Q: How does a small protein hold on to a surface that offers bare backbone in one place and positive charge in another? The target is a flavin reductase family protein from unclassified Quinella, and the binder is a 71-residue minibinder.
Target sequence: MKREINPFDYAGEIFRALPGGILLTSEAEDCVNAMTIGWGTVGIEWGVPIFAAYVRTNRFTYELIERTGEFTVCAPIGEPSVDVRKAIALCGSKSGRDMDKIAKAGLHVVEAEIVRPPAIKELPLTFECRVVFTQEQPVKEISSRLAKKFYPASGEHSAPHVAYYGEILKAYIIED
Starting binder sequence: MTEEEIKSEVSEIIAGYQGYEPDSATYLTGLIEYFVEDNGADEEEIAYVLEVIERSDLSDEEKESVRKAFQ

The two are predicted to dock like this:
Amino acid sequence: MKREINPFDYAGEIFRALPGGILLTSEAEDCVNAMTIGWGTVGIEWGVPIFAAYVRTNRFTYELIERTGEFTVCAPIGEPSVDVRKAIALCGSKSGRDMDKIAKAGLHVVEAEIVRPPAIKELPLTFECRVVFTQEQPVKEISSRLAKKFYPASGEHSAPHVAYYGEILKAYIIED
Amino acid sequence: MTEEEIKSEVSEIIAGYQGYEPDSATYLTGLIEYFVEDNGADEEEIAYVLEVIERSDLSDEEKESVRKAFQ
Repeated sequence: MKREINPFDYAGEIFRALPGGILLTSEAEDCVNAMTIGWGTVGIEWGVPIFAAYVRTNRFTYELIERTGEFTVCAPIGEPSVDVRKAIALCGSKSGRDMDKIAKAGLHVVEAEIVRPPAIKELPLTFECRVVFTQEQPVKEISSRLAKKFYPASGEHSAPHVAYYGEILKAYIIED
Repeated sequence: MTEEEIKSEVSEIIAGYQGYEPDSATYLTGLIEYFVEDNGADEEEIAYVLEVIERSDLSDEEKESVRKAFQ
């Protein structure tokens, strides 16, 4: 069951949850993926509520969002349980190309209301998002201090992020 | 797992965690909890995992968070 909320009443909850990790779901061609994110921006642009998701161009999620332009953001409410922390760890350390991270993590999908990617029962604070603007973030434009820290010259973290500005079409809390 | 394997794997977890997102004691604790479970670590192996954590450059908050998870 879904209790509809105003996303701005929960922007602070999202902000507090991000450093511990929350999940971003995406889907293309019936392939569902959950990726852990630690960064995000909640705000208003073009007069609508926006969640800006930042995805490295070498992530499987990048390929999925490029195809469908939709994603969900799924966050715990309050302190995550041990099981939720382990699920977040798995989704942050394994590639979605290795597949069924959601099932391996013991998570249960819930059909979304508007977008194709699902919500997740165990991370019940949900934003359903559709991309309205995409912006590359070239490493050369990032301050030297941050670029050195987050974009080493080689390895899986050398890839830049793309910012996906997702209009929040629906926001809710999944309740038993 | 051998002690050398545990040291290598836990050190990689710490290094990846410190340079990337997410970046809180909560996420680190989840990474260690997942590592222990995924490898079926026994009590002795968990004690060595905690020893590697304690010897690391992690903050006191990060070390305490992991320590509490395995009390």
What does each part of this site ask for?

A: The target's P19, G20, G21 and G38 present little side chain, so a partner there must come close and bond to backbone. Nearby, R85 and K86 carry positive charge, which favors acidic or polar partners, while I88, A89 and L90 offer greasy surface. The starting binder meets the first region with a loop, residues 20 to 24, and the second with a helix containing T26, Y27, L31, E33, Y34 and E37. Both the structures and the changes in binding discussed here come from a structure prediction model and its interface score; nothing was measured in a lab.

Q: Take the starting design as the baseline. The first variant combines G19→P, Y27→W and E33→K. Binder G19 sits in helix 1, just within reach of target K149 and F150. Y27 lies against G20 and I88, and E33 forms a salt bridge with R85 while resting on K86. What happens?

A: Predicted affinity falls sharply, and the baseline stays. The model no longer places the binder with confidence, so there are no new contacts to read. One likely contributor is K33, which would bring positive charge towards R85 and K86, but the three mutations can't be separated.

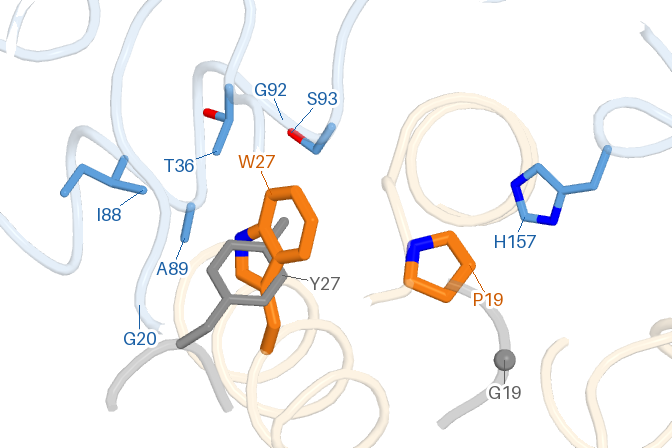
Y27→W and G19→P near target G20, T36, I88, A89, G92, S93 and H157; old side chains are gray, new ones orange and target residues blue. Here and below, any dashes link polar atoms that lie close in one sampled model; some don't hold up in repeat predictions, and the text doesn't count them.

Q: Next, from the same baseline, come E21→T, S24→F and Y34→D. The E21 side chain hydrogen-bonds to the backbone of G38 and to H161. S24 bonds to P19 through its backbone and to the backbone of P19 and G20 through its side chain. Y34 covers K86, A89 and L90. Is this variant stronger or weaker?

A: It is expected to be a much weaker binder, and it is set aside. Its placement is too uncertain to give reliable contacts. Perhaps F24 is simply too bulky for a loop held so close to P19, though either of the other mutations could also be to blame.

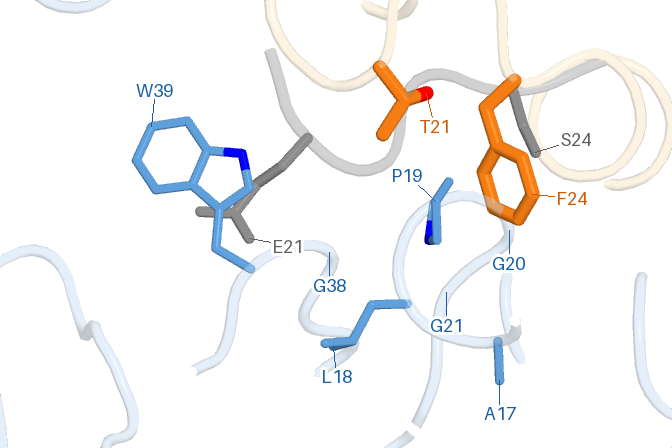
E21→T and S24→F, laid onto the earlier design's pose, near target A17, L18, P19, G20, G21, G38 and W39.

Q: The following variant carries D23→S, E45→K and V52→A. D23 is in the loop and shares a backbone-to-backbone hydrogen bond with P19. E45 and V52, both in helix 3, have no lasting contact with the target. Does anything change?

A: Yes, the variant is predicted to strengthen binding, and all three mutations join the baseline. S23 keeps the backbone bond to P19, while K45 and A52 remain away from the target. The listed contacts therefore don't explain the gain. They show only that this bond does not need an aspartate.

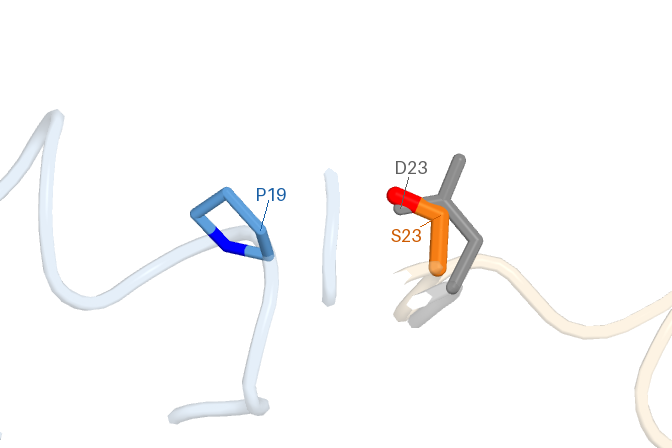
D23→S beside target P19.

Q: Now G19→S, S24→G and S65→H are made together. G19 is marginally near F150. S24 has its backbone bond to P19, plus side-chain bonds to the backbone of P19 and G20. S65, in helix 4, touches nothing on the target. How does this compare?

A: It is superior by the score, so these three mutations are carried forward too. G24 gives up the side-chain bonds but keeps the backbone one. H65 gains a hydrogen bond to E79, S19 stays at the fringe of K149 and F150, and the unchanged T29 now rests against R85. The new polar contact at E79 may help, but the gain belongs to the set.

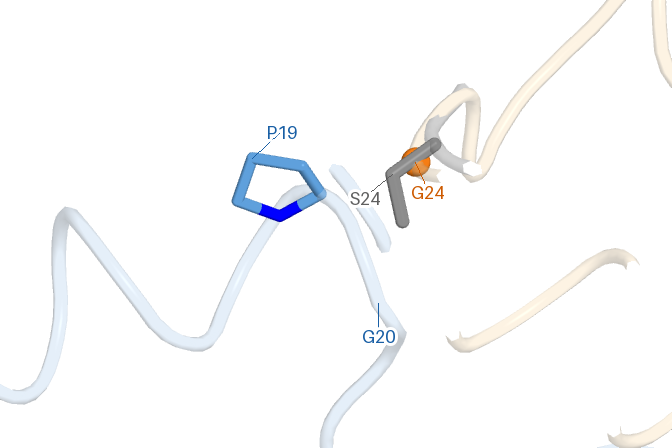
S24→G beside target P19 and G20.

Q: With that baseline, consider E21→I, S23→Y and Y27→S. E21 now leans on W39, S23 holds its backbone bond to P19, and Y27 still covers G20 and I88. Does a greasier loop pay off?

A: No, predicted affinity drops steeply and the baseline is unchanged. The model loses confidence in where the binder sits. S27 is too small to offer the surface that tyrosine lays over I88, which may be part of the trouble; the loop mutations may matter as much.

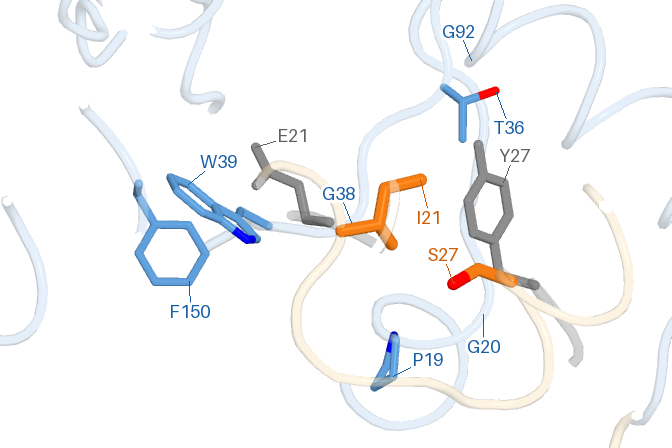
Y27→S and E21→I near target P19, G20, T36, G38, W39, G92 and F150.

Q: Another variant has Y20→L, E33→F, E37→W and H65→R. Y20 rests on H157, and H65 hydrogen-bonds to E79. E33 pairs with R85 and E37 with K86, each through a salt bridge. What do the aromatic replacements do?

A: The variant is far inferior by the score and is not kept. No dependable set of contacts replaces the old one. Phenylalanine and tryptophan carry no negative charge, so both salt bridges would be lost, a plausible reason for at least part of the fall.

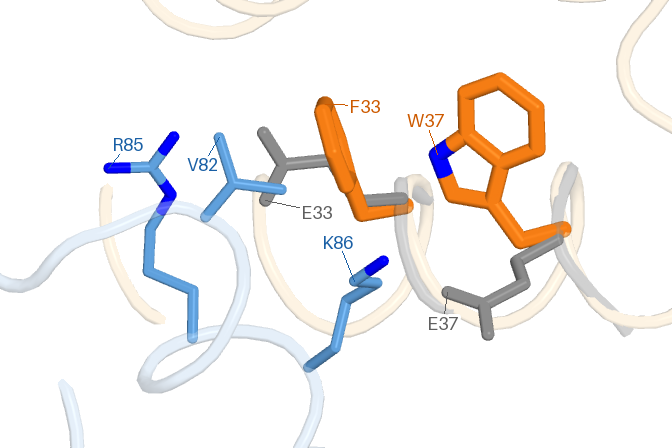
E33→F and E37→W, laid onto the earlier design's pose, near target V82, R85 and K86.

Q: Y20→L returns in the next variant, this time with E21→M, T29→Y and H65→Y. The old residues touch H157, W39 and R85, and H65 bonds to E79. Does the different company help?

A: It is predicted to weaken binding greatly, so the baseline stands. Again the binder has no reliable placement. M21 cannot carry glutamate's charge, and L20 loses tyrosine's ring and hydroxyl, but the contacts don't show which of the four mutations does the harm.

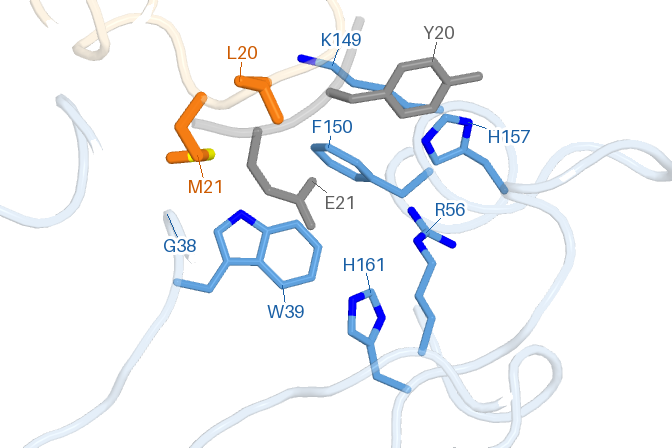
E21→M and Y20→L, laid onto the earlier design's pose, near target G38, W39, R56, K149, F150, H157 and H161.

Q: What about S23→M, G30→L and E37→Y? S23 has the backbone bond to P19. G30 comes only marginally near R85, K86 and A89, and E37 makes its salt bridge with K86.

A: This variant, too, is expected to be a far weaker binder, and it goes no further. The interface can't be modelled with confidence. Added size is a reasonable suspect, since M23 and L30 both put larger side chains where the binder runs close to the target.

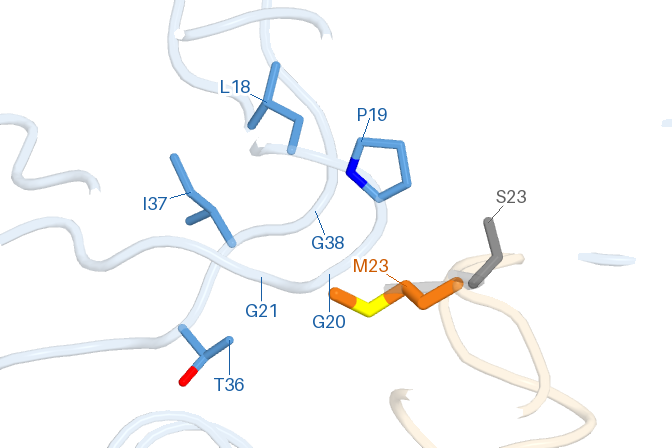
S23→M near target L18, P19, G20, G21, T36, I37 and G38.

Q: The next set is Y20→S, E37→S, A41→L and E44→D. Y20 lies against H157, and E37 has both a salt bridge and broader contact with K86. A41 and E44 are away from the target. Can the binder afford to lose that charge?

A: In this combination, it can: predicted affinity rises by a large margin, and all four mutations enter the baseline. S37 still touches K86 and hydrogen-bonds to it, so a small polar group seems able to serve there. S20 is only marginally near F150. Elsewhere, E21 gains contact with G38 and a hydrogen bond from its own backbone to W39, while P22 loses T36 and H65 loses its bond to E79. These shifts don't fully account for so large a gain.

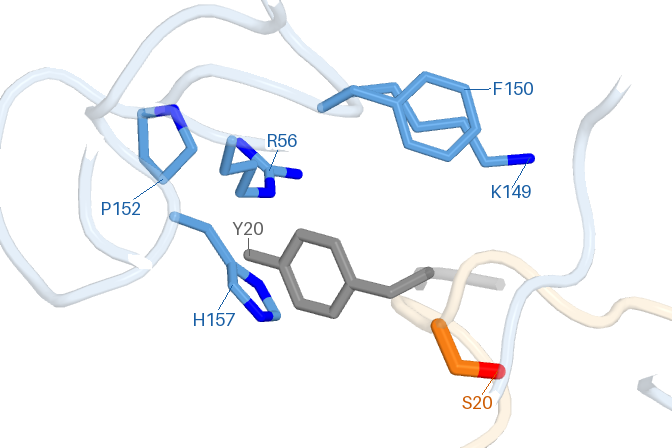
Y20→S near target R56, K149, F150, P152 and H157.

Q: On the new baseline, E21→A, G24→E and T26→V are tried. E21 now touches G38 and W39, bonds to W39 through its backbone and also hydrogen-bonds to H161. G24 has its backbone bond to P19, and T26 contacts G20, P80 and R85. Which way does this go?

A: The variant is inferior by the score, though not drastically, and the baseline remains. A21 keeps G38, W39 and the backbone bond but loses H161, as expected of a side chain with no polar group. E24 keeps its bond to P19 and adds side-chain contact there. V26 retains all three neighbors, while S37 loses its broader contact with K86. The missing H161 bond is a likely cost, not a proven one.

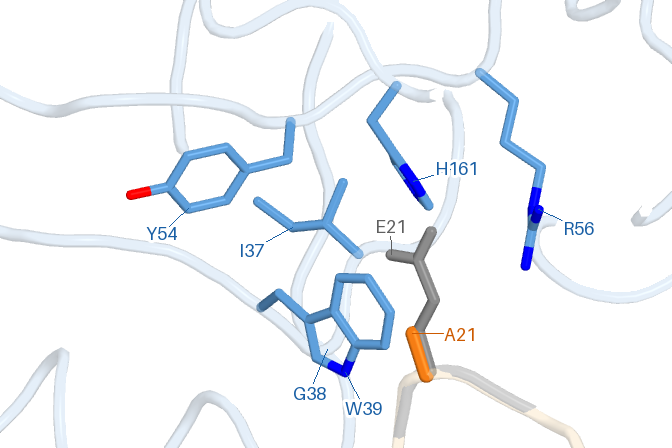
E21→A near target I37, G38, W39, Y54, R56 and H161.

Q: Then come S23→M, G24→L and Y27→Q. The two loop residues each hold a backbone bond to P19, and Y27 covers G20 and I88. Does the loop tolerate larger side chains here?

A: Not in this combination. Predicted affinity falls a long way, and the mutations are dropped. The model offers no trustworthy contacts. Two bulkier residues beside P19 may crowd the loop, but Q27 also removes an aromatic ring, so the cause stays open.

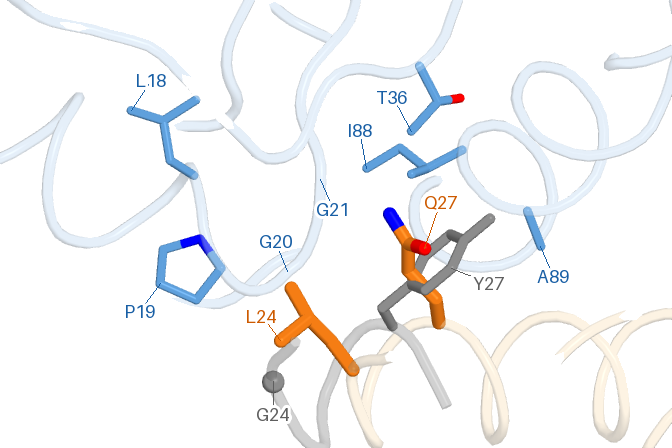
Y27→Q and G24→L near target L18, P19, G20, G21, T36, I88 and A89.

Q: The next variant brings S19→Y, E21→W, T26→R and Y34→Q. S19 is at the edge of H157, E21 has its bonds to W39 and H161, T26 touches G20, P80 and R85, and Y34 lies on K86 and L90. Do two added aromatics make up for what is lost?

A: They don't: the variant is predicted to bind much more weakly, and the baseline holds. This time there are contacts to read. Y19 reaches P152 and H157, W21 moves to T36 and I37, and R26 forms a salt bridge with E79. Yet E21's bonds are gone, Q34 has only slight contact with K86 and L90, and S37 loses some of its contact with K86. The new contacts seem not to repay the lost polar and aromatic ones.

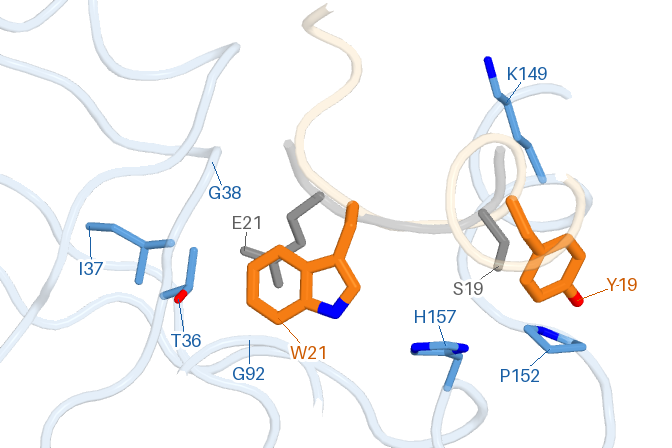
E21→W and S19→Y near target T36, I37, G38, G92, K149, P152 and H157.

Q: Suppose S19→G, S23→Q and S37→A are combined. S19 is peripheral, S23 bonds to P19 through its backbone, and S37 hydrogen-bonds to K86. Is the result close to the baseline?

A: Far from it; this is expected to be a much weaker binder and is rejected. Q23 keeps the bond to P19 and even adds one to K149, while G19 stays at the fringe of F150 and H157. A37 has only slight contact with K86. Alanine cannot replace serine's side-chain hydrogen bond, which may explain some of the loss.

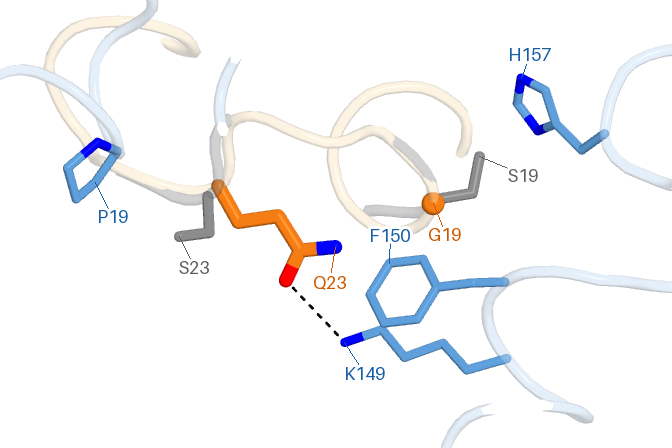
S23→Q and S19→G near target P19, K149, F150 and H157.

Q: And S19→Y, P22→N and S37→P? P22 sits against G21 and G38, S37 bonds to K86, and S19 is near H157.

A: The score puts this variant far below the baseline, which is retained. N22 forms side-chain bonds to the backbone of L18 and I37, E21 gains a salt bridge with R56, T26 bonds to E79, and Y34 reaches A89. Against that, P37 has no lasting contact with the target, Y19 is only marginally near K149 and F150, and E21 loses G38. Proline also fits poorly within a helix, so P37 is a reasonable suspect.

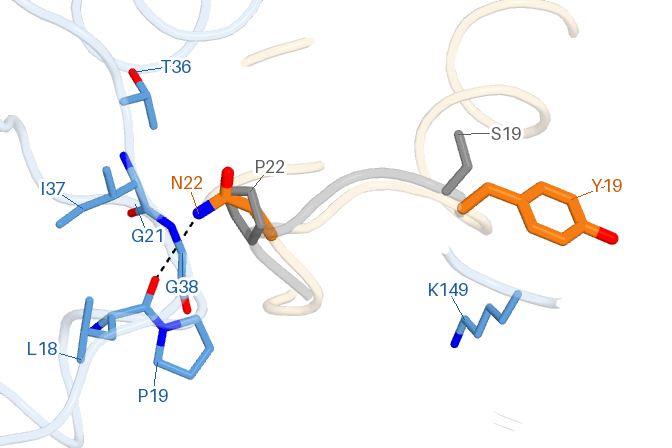
P22→N and S19→Y near target L18, P19, G21, T36, I37, G38 and K149.

Q: Now G24→F, L31→F and S37→R. G24 bonds to P19 through its backbone, L31 rests on A89, and S37 bonds to K86. How does the helix take an arginine?

A: The whole variant is predicted to weaken binding severely, so nothing carries over. Its pose is too uncertain to interpret. R37 would set positive charge near K86, which should be unfavorable, but the two phenylalanines could be equally at fault.

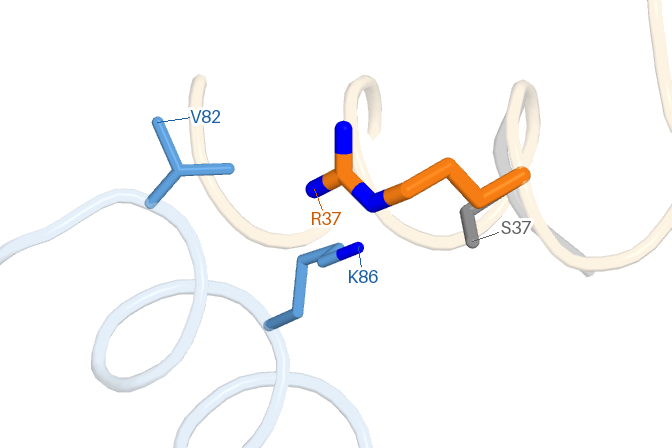
S37→R, laid onto the earlier design's pose, near target V82 and K86.

Q: E21→A comes back, now with G30→L and S37→A. E21 has its bonds to W39 and H161, G30 is marginally near R85, K86 and A89, and S37 bonds to K86. Is it as mild as before?

A: No, predicted affinity falls much further than in the earlier E21→A variant, and the baseline is kept. The binding pose is no longer reliable. Both A21 and A37 lack the polar groups they replace, and L30 adds bulk, so the larger fall has no single owner.

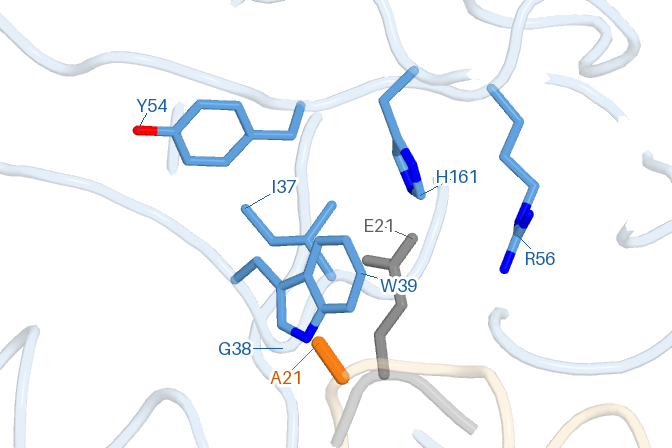
E21→A near target I37, G38, W39, Y54, R56 and H161.

Q: One more from this baseline: S20→I, E21→W, T26→D and Y34→E. S20 is marginally near F150, E21 bonds to W39 and H161, T26 touches G20, P80 and R85, and Y34 covers K86 and L90. Do extra acids suit the basic patch?

A: Not here: the variant is far inferior by the score and is discarded. Its contacts can't be modelled dependably. D26 and E34 bring suitable charge, but E34 lacks tyrosine's ring for L90, and W21 cannot supply glutamate's polar contact.

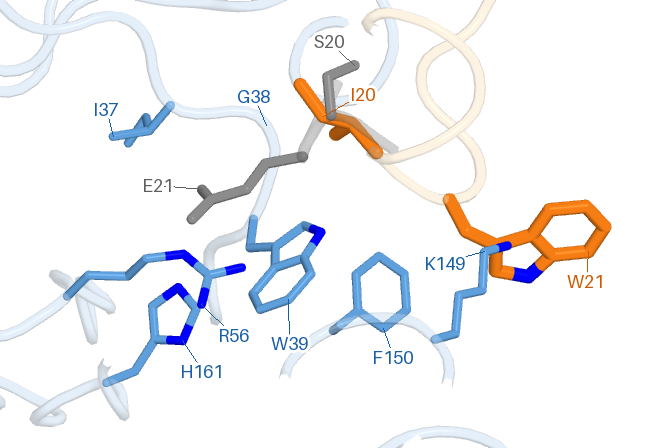
E21→W and S20→I, laid onto the earlier design's pose, near target I37, G38, W39, R56, K149, F150 and H161.

Q: So which design ends up on top?

A: The baseline set by Y20→S, E37→S, A41→L and E44→D, which also carries the six earlier accepted mutations. It is predicted to bind far more strongly than the starting design.
Final binder sequence: MTEEEIKSEVSEIIAGYQSSEPSGATYLTGLIEYFVSDNGLDEDKIAYVLEAIERSDLSDEEKEHVRKAFQ

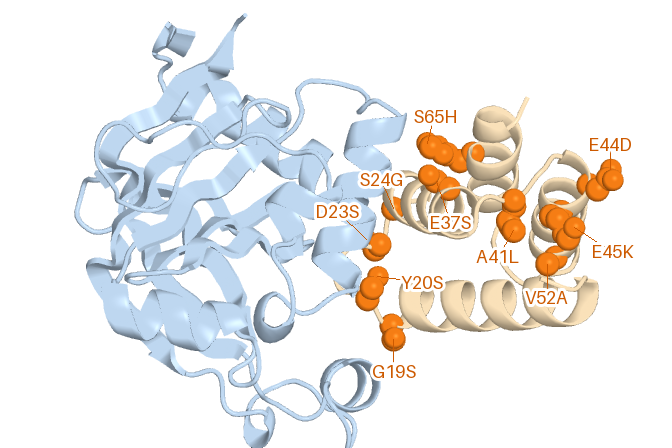
The whole final complex, with the target pale blue, the binder pale orange and the side chains that differ from the start shown as orange spheres.

Q: What, then, does this target want from a binder?

A: The predictions favor a slim loop beside P19. S23 and G24 both bond to it through their backbones, and every larger replacement tried at either position belongs to a losing variant. Keeping the bond is not enough, as Q23 and E24 show. Next to them, E21 is favored for its contacts with G38, W39 and H161: threonine, isoleucine, methionine, alanine and tryptophan all appear only in weaker variants. P22 fits against G21 and G38, though its one replacement was tested in company.

On the helix, the predictions favor Y27 over G20 and I88, L31 against A89, and Y34 across K86 and L90. T26 touches G20, P80 and R85, and valine keeps those contacts, so its hydroxyl may not be essential. E33 suits R85 by charge. At position 37, serine's small polar side chain serves K86 in the best design; glutamate worked in earlier baselines, while alanine, proline, arginine, tryptophan and tyrosine all sit in losing sets.

What to avoid, then, is bulk at 23 and 24, positive charge facing R85 and K86, and the loss of aromatic surface at 27 and 34. These remain cautious lessons, because every variant changes several residues at once. The role of the mutations far from the target, at 41, 44, 45 and 52, stays unexplained.